This site asks a binder to do two jobs within a small area. Much of the target's surface here is greasy, built from aromatic and branched aliphatic side chains that favor contact with other nonpolar groups. Around and between them lie lysines, arginines and acids, along with backbone groups that can hydrogen-bond. A side chain that suits one patch may be a poor neighbor for the next, so each position has to be judged by what it faces.

The target is a putative restriction endonuclease domain-containing protein from Cytophagales, and the sequence used may be one domain of it. The binder is a nanobody, numbered sequentially along the chain shown, not by an antibody scheme. Every structure here is modelled, and every effect on binding is a computed interface score, not a laboratory measurement.

Target sequence: MPTPVTSLTDLNLNNTYSYADYLTWQFTEVVELLRGKIMRRMGAPTDRHQALLGDLHAHFHTHLRRQACQVRIAPYDVRLPKPGRTADAAIYTVVLPDLCVICDPGKIEPRGCLGAPDLIIEIVSPRTAARDWKDKFDLYEEAGVLEYWIVLPQDNDISVFVLDETTARYRLVGEYAGPGPIPCRTLPGLNLNWADIFSENPA

Starting nanobody: QVQLVESGGGLVQPGGRLRLSCAASGFTSPLVFMQWYRQSPGTERELVAAILVPLGLTDYGDSVKGRFTISRDNAKTTVYLEMNSLKPEDTATYYCSAEDSYGDYWGRGTQVTVSS

Backbone model:
């Protein structure tokens, strides 16, 4: 039996790790794997982060009752394998997005999502650097996540990116920084307004 | 045609400051990222600073953190690099890079030389 890893400091951050390695880890720090490299999630989320996530989740959950698409919130493992490489030892990307929507039920497993969700929403933390977001941005493009929302709590802003089918690159389709509807391409019937999120949770 | 035009380079003494500008034009979709890279002869290009254009999120290379600041204009088509406390090691050609939904683009670079 391999010895469990019980401290993040026992791992060499320059190494490449698989999901098989990840499953042996028994420490409390929340970590992700981006192309086999450990990315640390530092500290607990703020009250405001949780309030914004809670209201987003409630709107998505209520809309999705009795529908095929499902919403999940962190912590929730999303494995992004390369095509045809679904064995645990062949998976090098595991992310825990704040919120995701999965419309293919075949992707939902007991350990979380296997394959790209249709939508990922991430709420920016003060601990997150722009390069880390660029790495995730590029990763979600490559994995085929069709819609990606980046929420900036300090500016009450949501930027929405949609994967362009022709180029396989994200296109900014809207920036929502004040009252009005926030369209969701993944869920065209969703009736979400900026005020539902930001007026209920003032900075 | 997509163009990135760097300006503001020059010769400066150690401890000095410079401000680089990168103006973007000809893009048919909104810019997502703008970045500064630098390269000295015989080395690989290294990331200096990056900005996620819609949201203004920034990041910096370890060697410049605390000394350099990336920012953008209100139109989100120009980024700046404020370089303070310059060192001889900062001597390099500085390149602007940008991304949109169609590709990655590079400017021709501007020279920064830090010497006494």
């Amino acid at each position: 039996m391999p010895t469990p890893v019980t401290s993040l400091t026992d791992l060499n951050l320059n190494n490449t790790y698989s999901y098989a390695d990840y499953l042996t880890w028994q420490f409390t720090e929340v970590v992700e794997l981006l192309r086999g490299k450990i990315m640390r999630r530092m500290g607990a989320p703020t009250d405001r982060h949780q309030a914004l996530l809670g209201d987003l989740h409630a709107h998505f959950h209520t809309h999705l009752r009795r529908q095929a698409c499902q919403v999940r919130i962190a912590p929730y493992d999303v494995r992004l394998p390369k095509p045809g490489r679904t064995a645990d030892a062949a998976i090098y990307t595991v992310v825990l997005p704040d919120l995701c929507v999965i419309c293919d039920p075949g992707k939902i497993e007991p350990r979380g999502c296997l394959g790209a969700p249709d939508l990922i929403i991430e709420i920016v933390s003060p601990r997150t650097a722009a390069r880390d977001w660029k790495d995730k941005f590029d990763l979600y493009e490559e994995a085929g996540v069709l819609e990606y929302w980046i929420v900036l709590p300090q500016d009450n802003d949501i930027s929405v990116f949609v994967l362009d089918e022709t180029t396989a690159r994200y296109r900014l389709v809207g920036e929502y920084a004040g009252p009005g509807p926030i369209p969701c391409r993944t869920l065209p019937g969703l009736n979400l307004n900026w005020a539902d999120i930001f007026s209920e949770n003032p900075a | 045609q997509v163009q990135l035009v760097e300006s503001g380079g020059g010769l400066v003494q150690p401890g000095g400051r410079l401000r680089l500008s990168c103006a973007a034009s000809g893009f048919t979709s909104p810019l997502v990222f703008m970045q500064w890279y630098r390269q000295s002869p015989g080395t690989e290009r290294e990331l200096v600073a990056a900005i996620l254009v819609p949201l203004g999120l920034t990041d910096y290379g370890d060697s410049v953190k605390g000394r350099f600041t990336i920012s953008r204009d209100n139109a989100k088509t120009t980024v700046y690099l404020e370089m303070n406390s310059l060192k001889p090691e900062d001597t390099a050609t500085y390149y602007c890079s940008a991304e949109d939904s169609y590709g990655d683009y590079w400017g021709r670079g501007t020279q920064v030389t830090v010497s006494s």

In the starting model, CDR1 and CDR2 supply most of the greasy contact. The binder's P30, V32 and F33 reach the target's L172, F137, F161 and K134, while P54, L55 and L57 cover F161, L172, I150, L152, S159, V124 and W133. The binder's D59 hydrogen-bonds to the backbone of the target's R131. In CDR3, E99 forms salt bridges with K134 and R169, and D104 forms another with R169. Framework residue K76 pairs with the target's E175. This nanobody is the first reference.

The first design carries L57F, in CDR2, and scores below the reference. L57 sits against the target's V124 and W133. With phenylalanine there, the model no longer settles on a dependable placement, so the new contacts can't be read. The larger, rigid ring may simply be too bulky for this spot. The reference keeps L57.

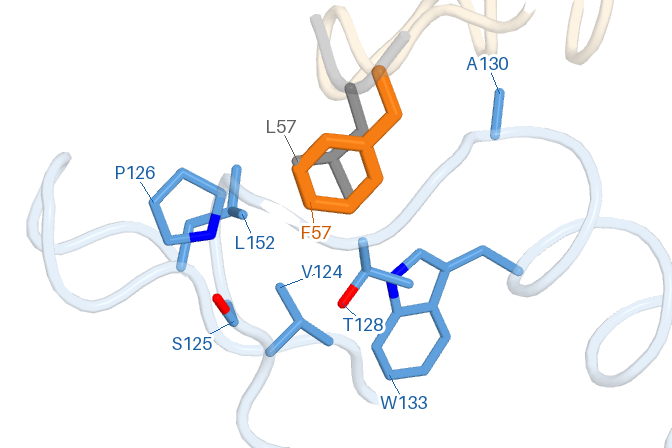
Close-up of L57F beside the target's V124, A130 and W133, with the old side chain in gray, the new one in orange and the target's residues in blue. Dashes in these pictures mark polar contacts in a single prediction; the description keeps to bonds found in a majority of the models.

E99W, in CDR3, also scores below the reference. E99 is the acid that bridges the target's K134 and R169. Tryptophan has no negative charge to offer those two bases, and the predicted complex loses its definition. Loss of the charge pairing is the likely reason, and E99 stays.

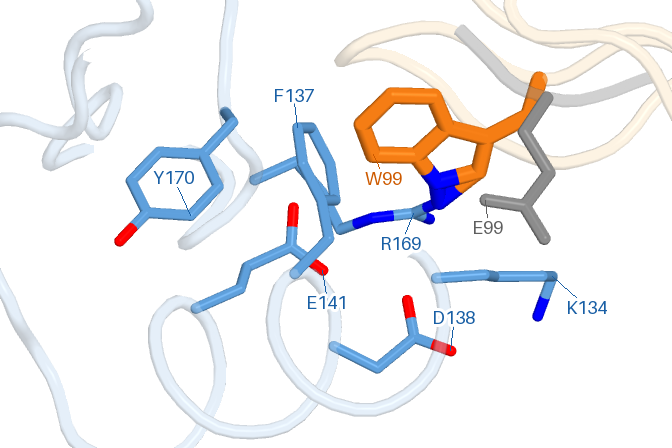
Close-up of E99W near the target's K134, D138 and R169.

With P54L in CDR2, the design scores far above the reference. Both proline and leucine touch the target's F161 and L172, so the direct contacts don't account for the size of the gain. The whole pose shifts, however: P30 now reaches F161, L31 reaches F137 and F33 reaches A130, while V32, L55 and D59 each give up a contact. Leucine's longer, more flexible greasy side chain may allow a better overall fit. P54L is carried forward in the new reference.

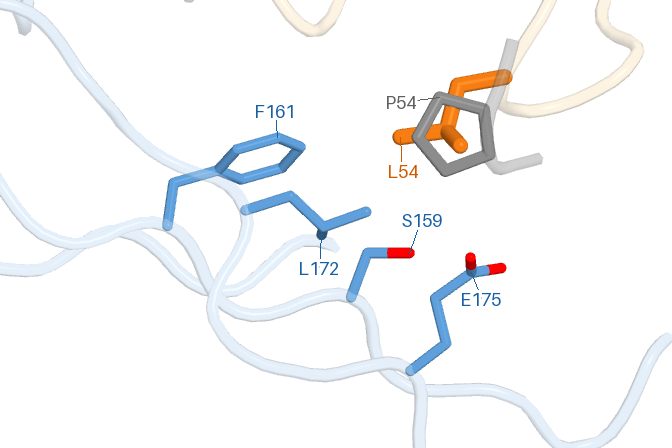
Close-up of P54L beside the target's F161 and L172.

L52R, also in CDR2, scores far below this reference. L52 lies on the target's W133 and K134. Arginine brings a positive charge close to a lysine and puts a polar group where a greasy one had been, and no reliable placement emerges. Either effect could be responsible. L52 remains.

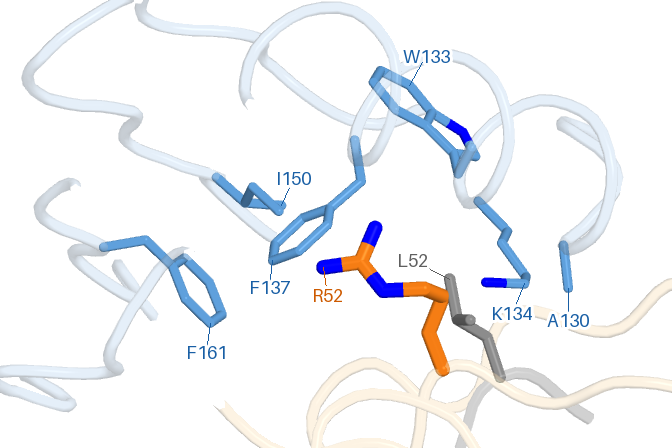
Close-up of L52R near the target's A130, W133 and K134.

L55I scores below the reference, even though leucine and isoleucine are equally greasy. L55 touches the target's I150 and L152, whereas I55 keeps only L152. Elsewhere, D59 loses its contact with A130 and its hydrogen bond to the backbone of R131. The branch point sits closer to the backbone in isoleucine, so shape, not polarity, is the probable difference. L55 is retained.

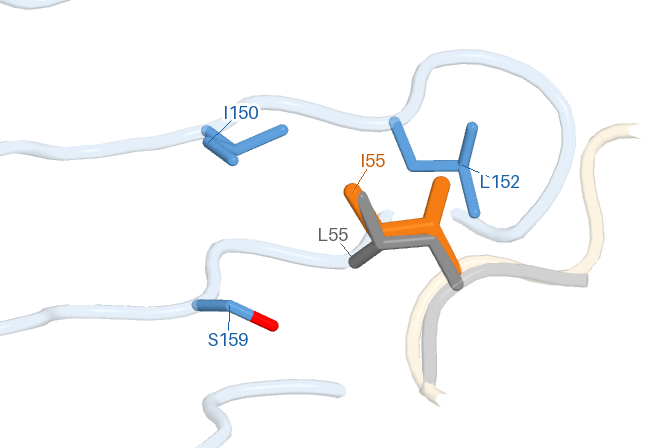
Close-up of L55I beside the target's I150, L152 and S159.

D59N, at the end of CDR2, scores far below the reference. D59 packs against the target's A129 and A130 and hydrogen-bonds to the backbone of both A130 and R131. N59 keeps the bond to A130 but not the one to R131, and the binder's Q35 and Y102 also lose contacts with R131 and R169. Asparagine is close to aspartate in size but carries no charge, which suggests that the negative charge matters here. D59 stays in the reference.

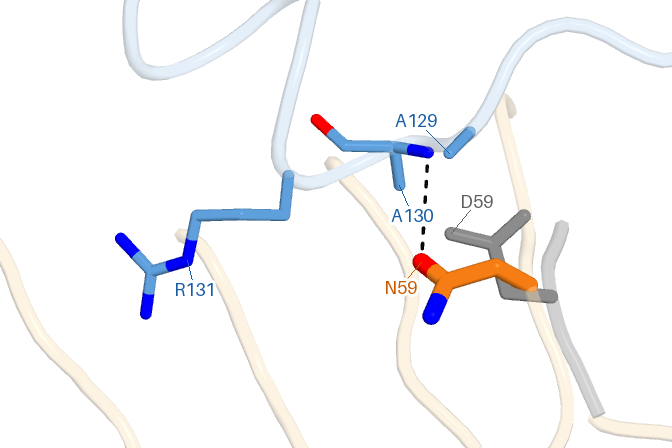
Close-up of D59N near the target's A129, A130 and R131.

L52Q returns to the position facing W133 and K134, and it scores far below the reference. Glutamine is polar but uncharged, yet the model again finds no placement to trust. Charge repulsion therefore can't be the whole story at this position; putting a polar group in a greasy contact is the simpler explanation. L52 is kept.

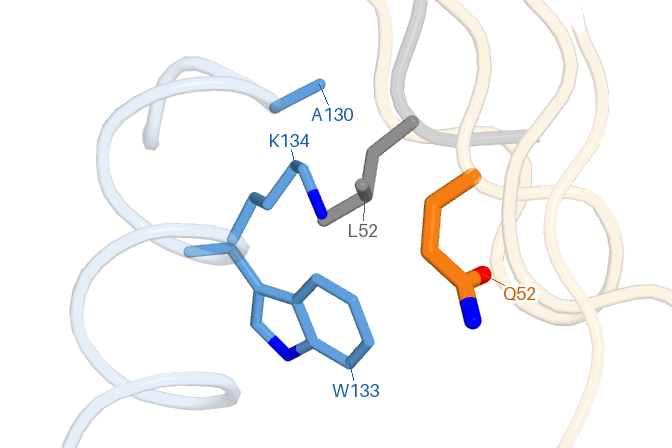
Close-up of L52Q beside the target's A130, W133 and K134.

L31M, in CDR1, scores above the reference. L31 touches the target's K134 and F137; M31 stays on F137 but exchanges K134 for F161. The design gains despite losing D59's hydrogen bond to the backbone of R131. Methionine's flexible, greasy side chain plausibly suits a position between two aromatic rings. L31M joins P54L in the reference.

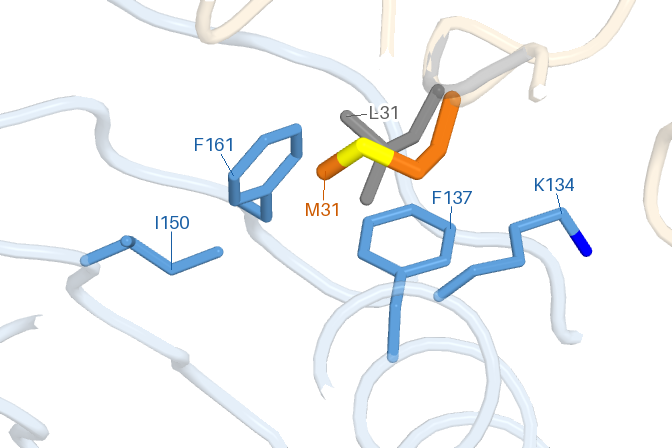
Close-up of L31M near the target's K134, F137 and F161.

D59V scores below the new reference. D59 now packs on the target's A129 and hydrogen-bonds to the backbone of A130, while V59 makes only slight contact with A130. The binder's F33 also loses its contact with K134. Valine can't replace the hydrogen bond, which is the likeliest cost. D59 is unchanged in the reference.

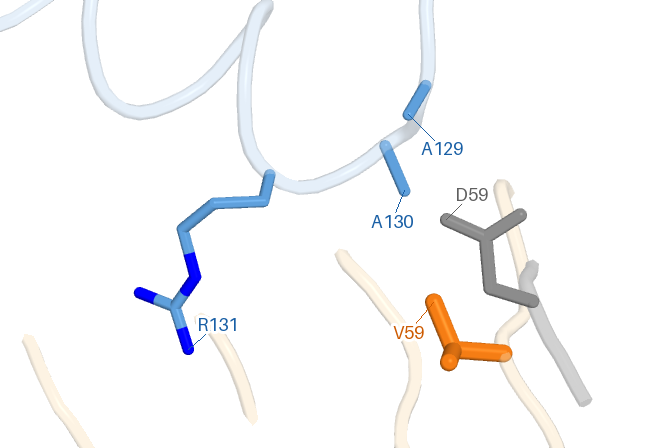
Close-up of D59V beside the target's A129, A130 and R131.

D59L scores far below the reference. Leucine grazes the target's A130 and R131 but, like valine, can't restore the hydrogen bond to the backbone of A130, and F33 again loses K134. More greasy bulk evidently doesn't compensate for the missing acid. The reference still carries D59.

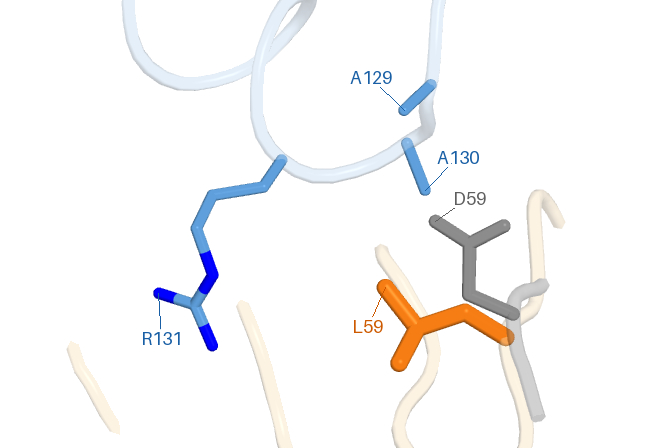
Close-up of D59L near the target's A129, A130 and R131.

S101A, in CDR3, scores level with the reference. S101 hydrogen-bonds to the target's D138; A101 has no hydroxyl to do so and lies only lightly against K134 and E141. That bond appears to contribute little to the prediction, perhaps because it is exposed to water. With no gain to carry forward, S101 stays.

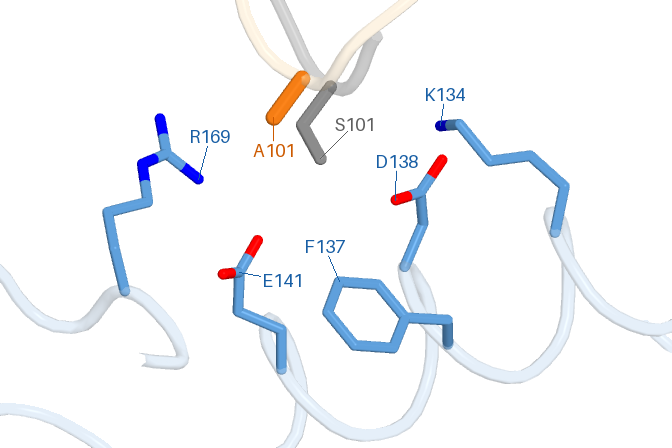
Close-up of S101A beside the target's K134, D138 and E141.

P30D, in CDR1, makes no real difference to the score. P30 rests on the target's F137 and F161. D30 leaves both rings, packs on L172 and hydrogen-bonds to its backbone. D59 regains its hydrogen bond to the backbone of R131, and S101 switches its own from D138 to E141. The new polar contacts may roughly offset the lost greasy ones. The reference retains P30.

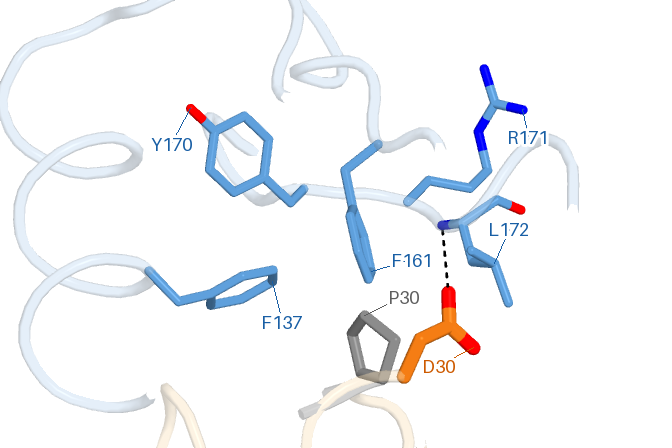
Close-up of P30D near the target's F137, F161 and L172.

L52I scores about the same as the reference. I52 remains on the target's W133 and K134 and adds A130, while L57 loses its contact with A130 and S101 loses its hydrogen bond to D138. Unlike arginine and glutamine, isoleucine is greasy, which probably explains why it is tolerated. L52 stays in place.

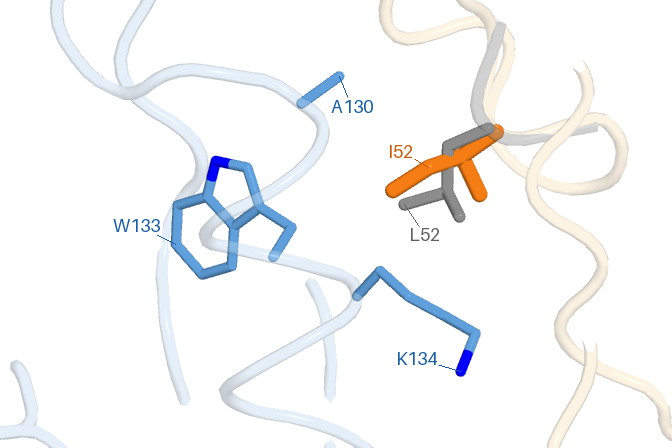
Close-up of L52I beside the target's A130, W133 and K134.

F33E, in CDR1, scores far below the reference. F33 lies across the target's A130, R131 and K134. Glutamate might be expected to attract the two bases, yet the prediction offers no dependable pose. The loss of the broad aromatic surface seems to outweigh any benefit from opposite charge. F33 is retained.

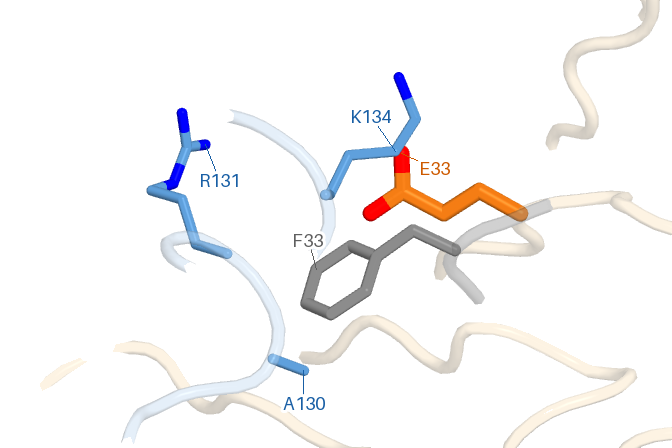
Close-up of F33E near the target's A130, R131 and K134.

F33Y scores above the reference. Y33 touches the same three target residues, A130, R131 and K134. Around it, D59 regains its hydrogen bond to the backbone of R131 and S101 bonds to E141, though E99 now sits close to the like-charged D138. Tyrosine keeps the aromatic ring and adds a polar hydroxyl, which may suit a site that mixes greasy and charged groups. No direct hydrogen bond from Y33 appears, so the source of the gain remains uncertain. The reference now carries P54L, L31M and F33Y.

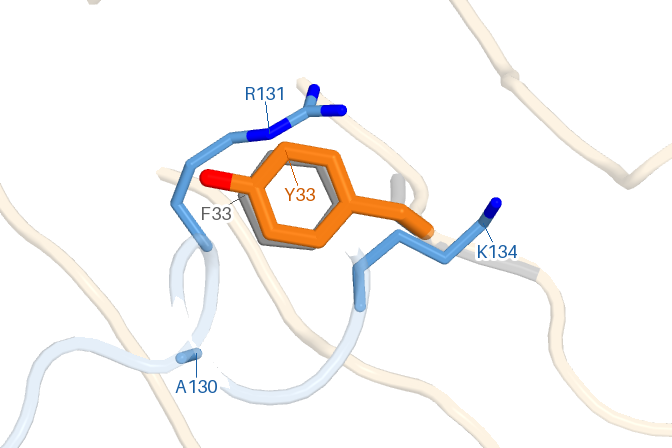
Close-up of F33Y beside the target's A130, R131 and K134.

L52E scores far below the reference. L52 packs on the target's W133 and K134, whereas E52 only brushes A130. M31 picks up K134, and E99 is no longer crowded by D138, but neither change rescues the score. Even an acid beside a lysine fares poorly here, consistent with a need for greasy contact. L52 is kept.

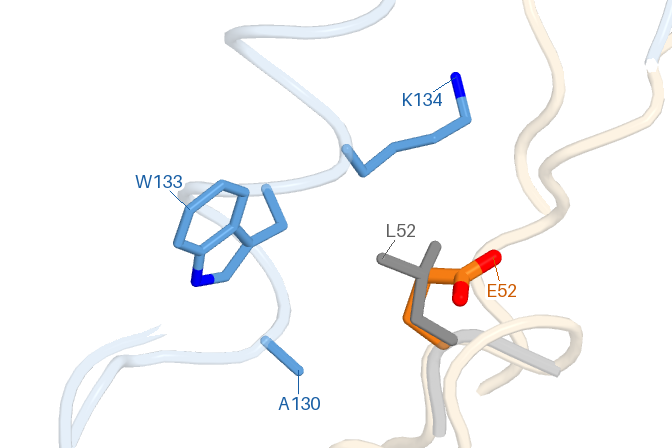
Close-up of L52E near the target's A130, W133 and K134.

D59I scores far below the reference. D59 packs on the target's A129 and A130 and hydrogen-bonds to the backbone of A130 and R131; I59 retains only packing on A130. L55 also loses L152, and S101 loses its bond to E141, while D100 gains a hydrogen bond from its own backbone to K134. The missing side-chain hydrogen bonds are again the plainest explanation. D59 remains.

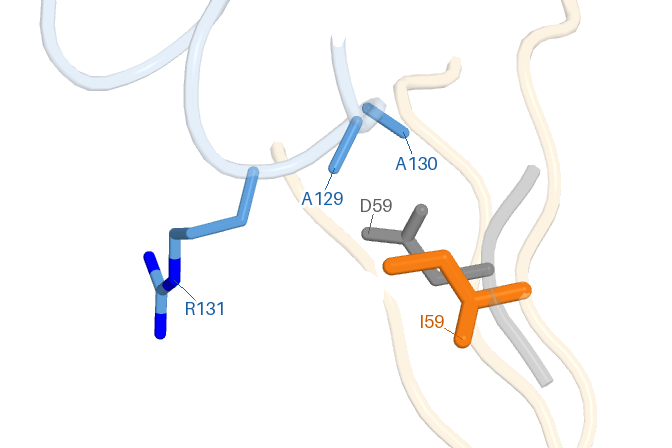
Close-up of D59I beside the target's A129, A130 and R131.

L57M scores on a par with the reference. L57 touches the target's V124, A130, W133 and L152, and M57 keeps all but L152. Elsewhere, P30 gains Y170. Methionine is greasy and flexible, so it probably adapts where a rigid ring does not. The reference keeps L57.

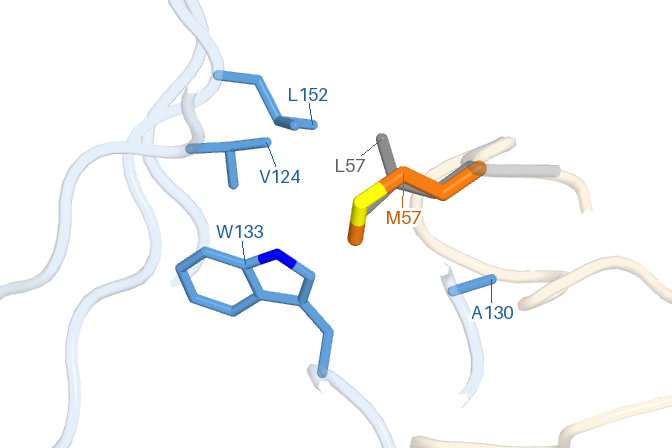
Close-up of L57M near the target's V124, A130, W133 and L152.

The overall best is therefore the starting nanobody with P54L, L31M and F33Y, and it scores far above the start.

Final nanobody: QVQLVESGGGLVQPGGRLRLSCAASGFTSPMVYMQWYRQSPGTERELVAAILVLLGLTDYGDSVKGRFTISRDNAKTTVYLEMNSLKPEDTATYYCSAEDSYGDYWGRGTQVTVSS

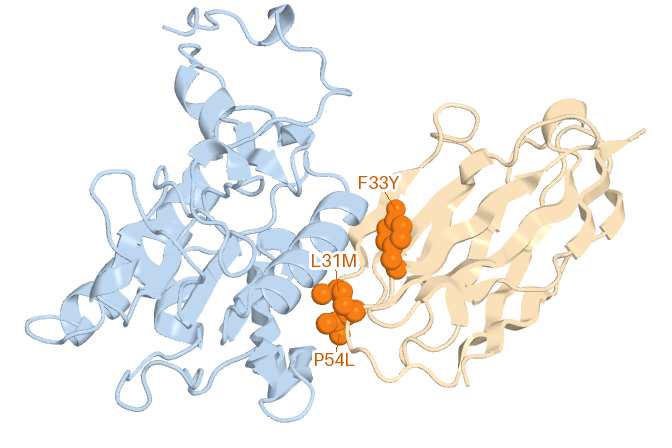
The whole modelled complex, with the target in pale blue, the nanobody in pale orange and the side chains that differ from the start as orange spheres.

For this target, the predictions favor a greasy CDR2 surface with an acid at its end. Position 52, against W133 and K134, accepts leucine or isoleucine but none of the polar or charged side chains tried. Position 54, facing F161 and L172, prefers leucine to proline, though the accompanying shift in pose clouds the reason. Position 55 favors leucine over isoleucine against I150 and L152. Position 57 takes leucine or methionine, while phenylalanine does worse.

D59 is the clearest polar requirement. Asparagine, valine, leucine and isoleucine all score lower, so the predictions favor keeping aspartate, with its charge and its hydrogen bonds to the backbone of A130 and R131.

In CDR1, position 31 favors flexible, greasy methionine near F137 and F161. Position 33 calls for an aromatic side chain over A130, R131 and K134, with tyrosine ahead of phenylalanine and glutamate best avoided. Position 30 is more permissive, since proline and aspartate score alike.

In CDR3, E99 is worth keeping for its pairing with the target's bases: in the final model it bridges R131, despite lying near D138. Only tryptophan was tried in its place, so that lesson is narrower. S101 can become alanine at little predicted cost. K76 still pairs with E175 in the final model, but no substitution tests how much that contact matters.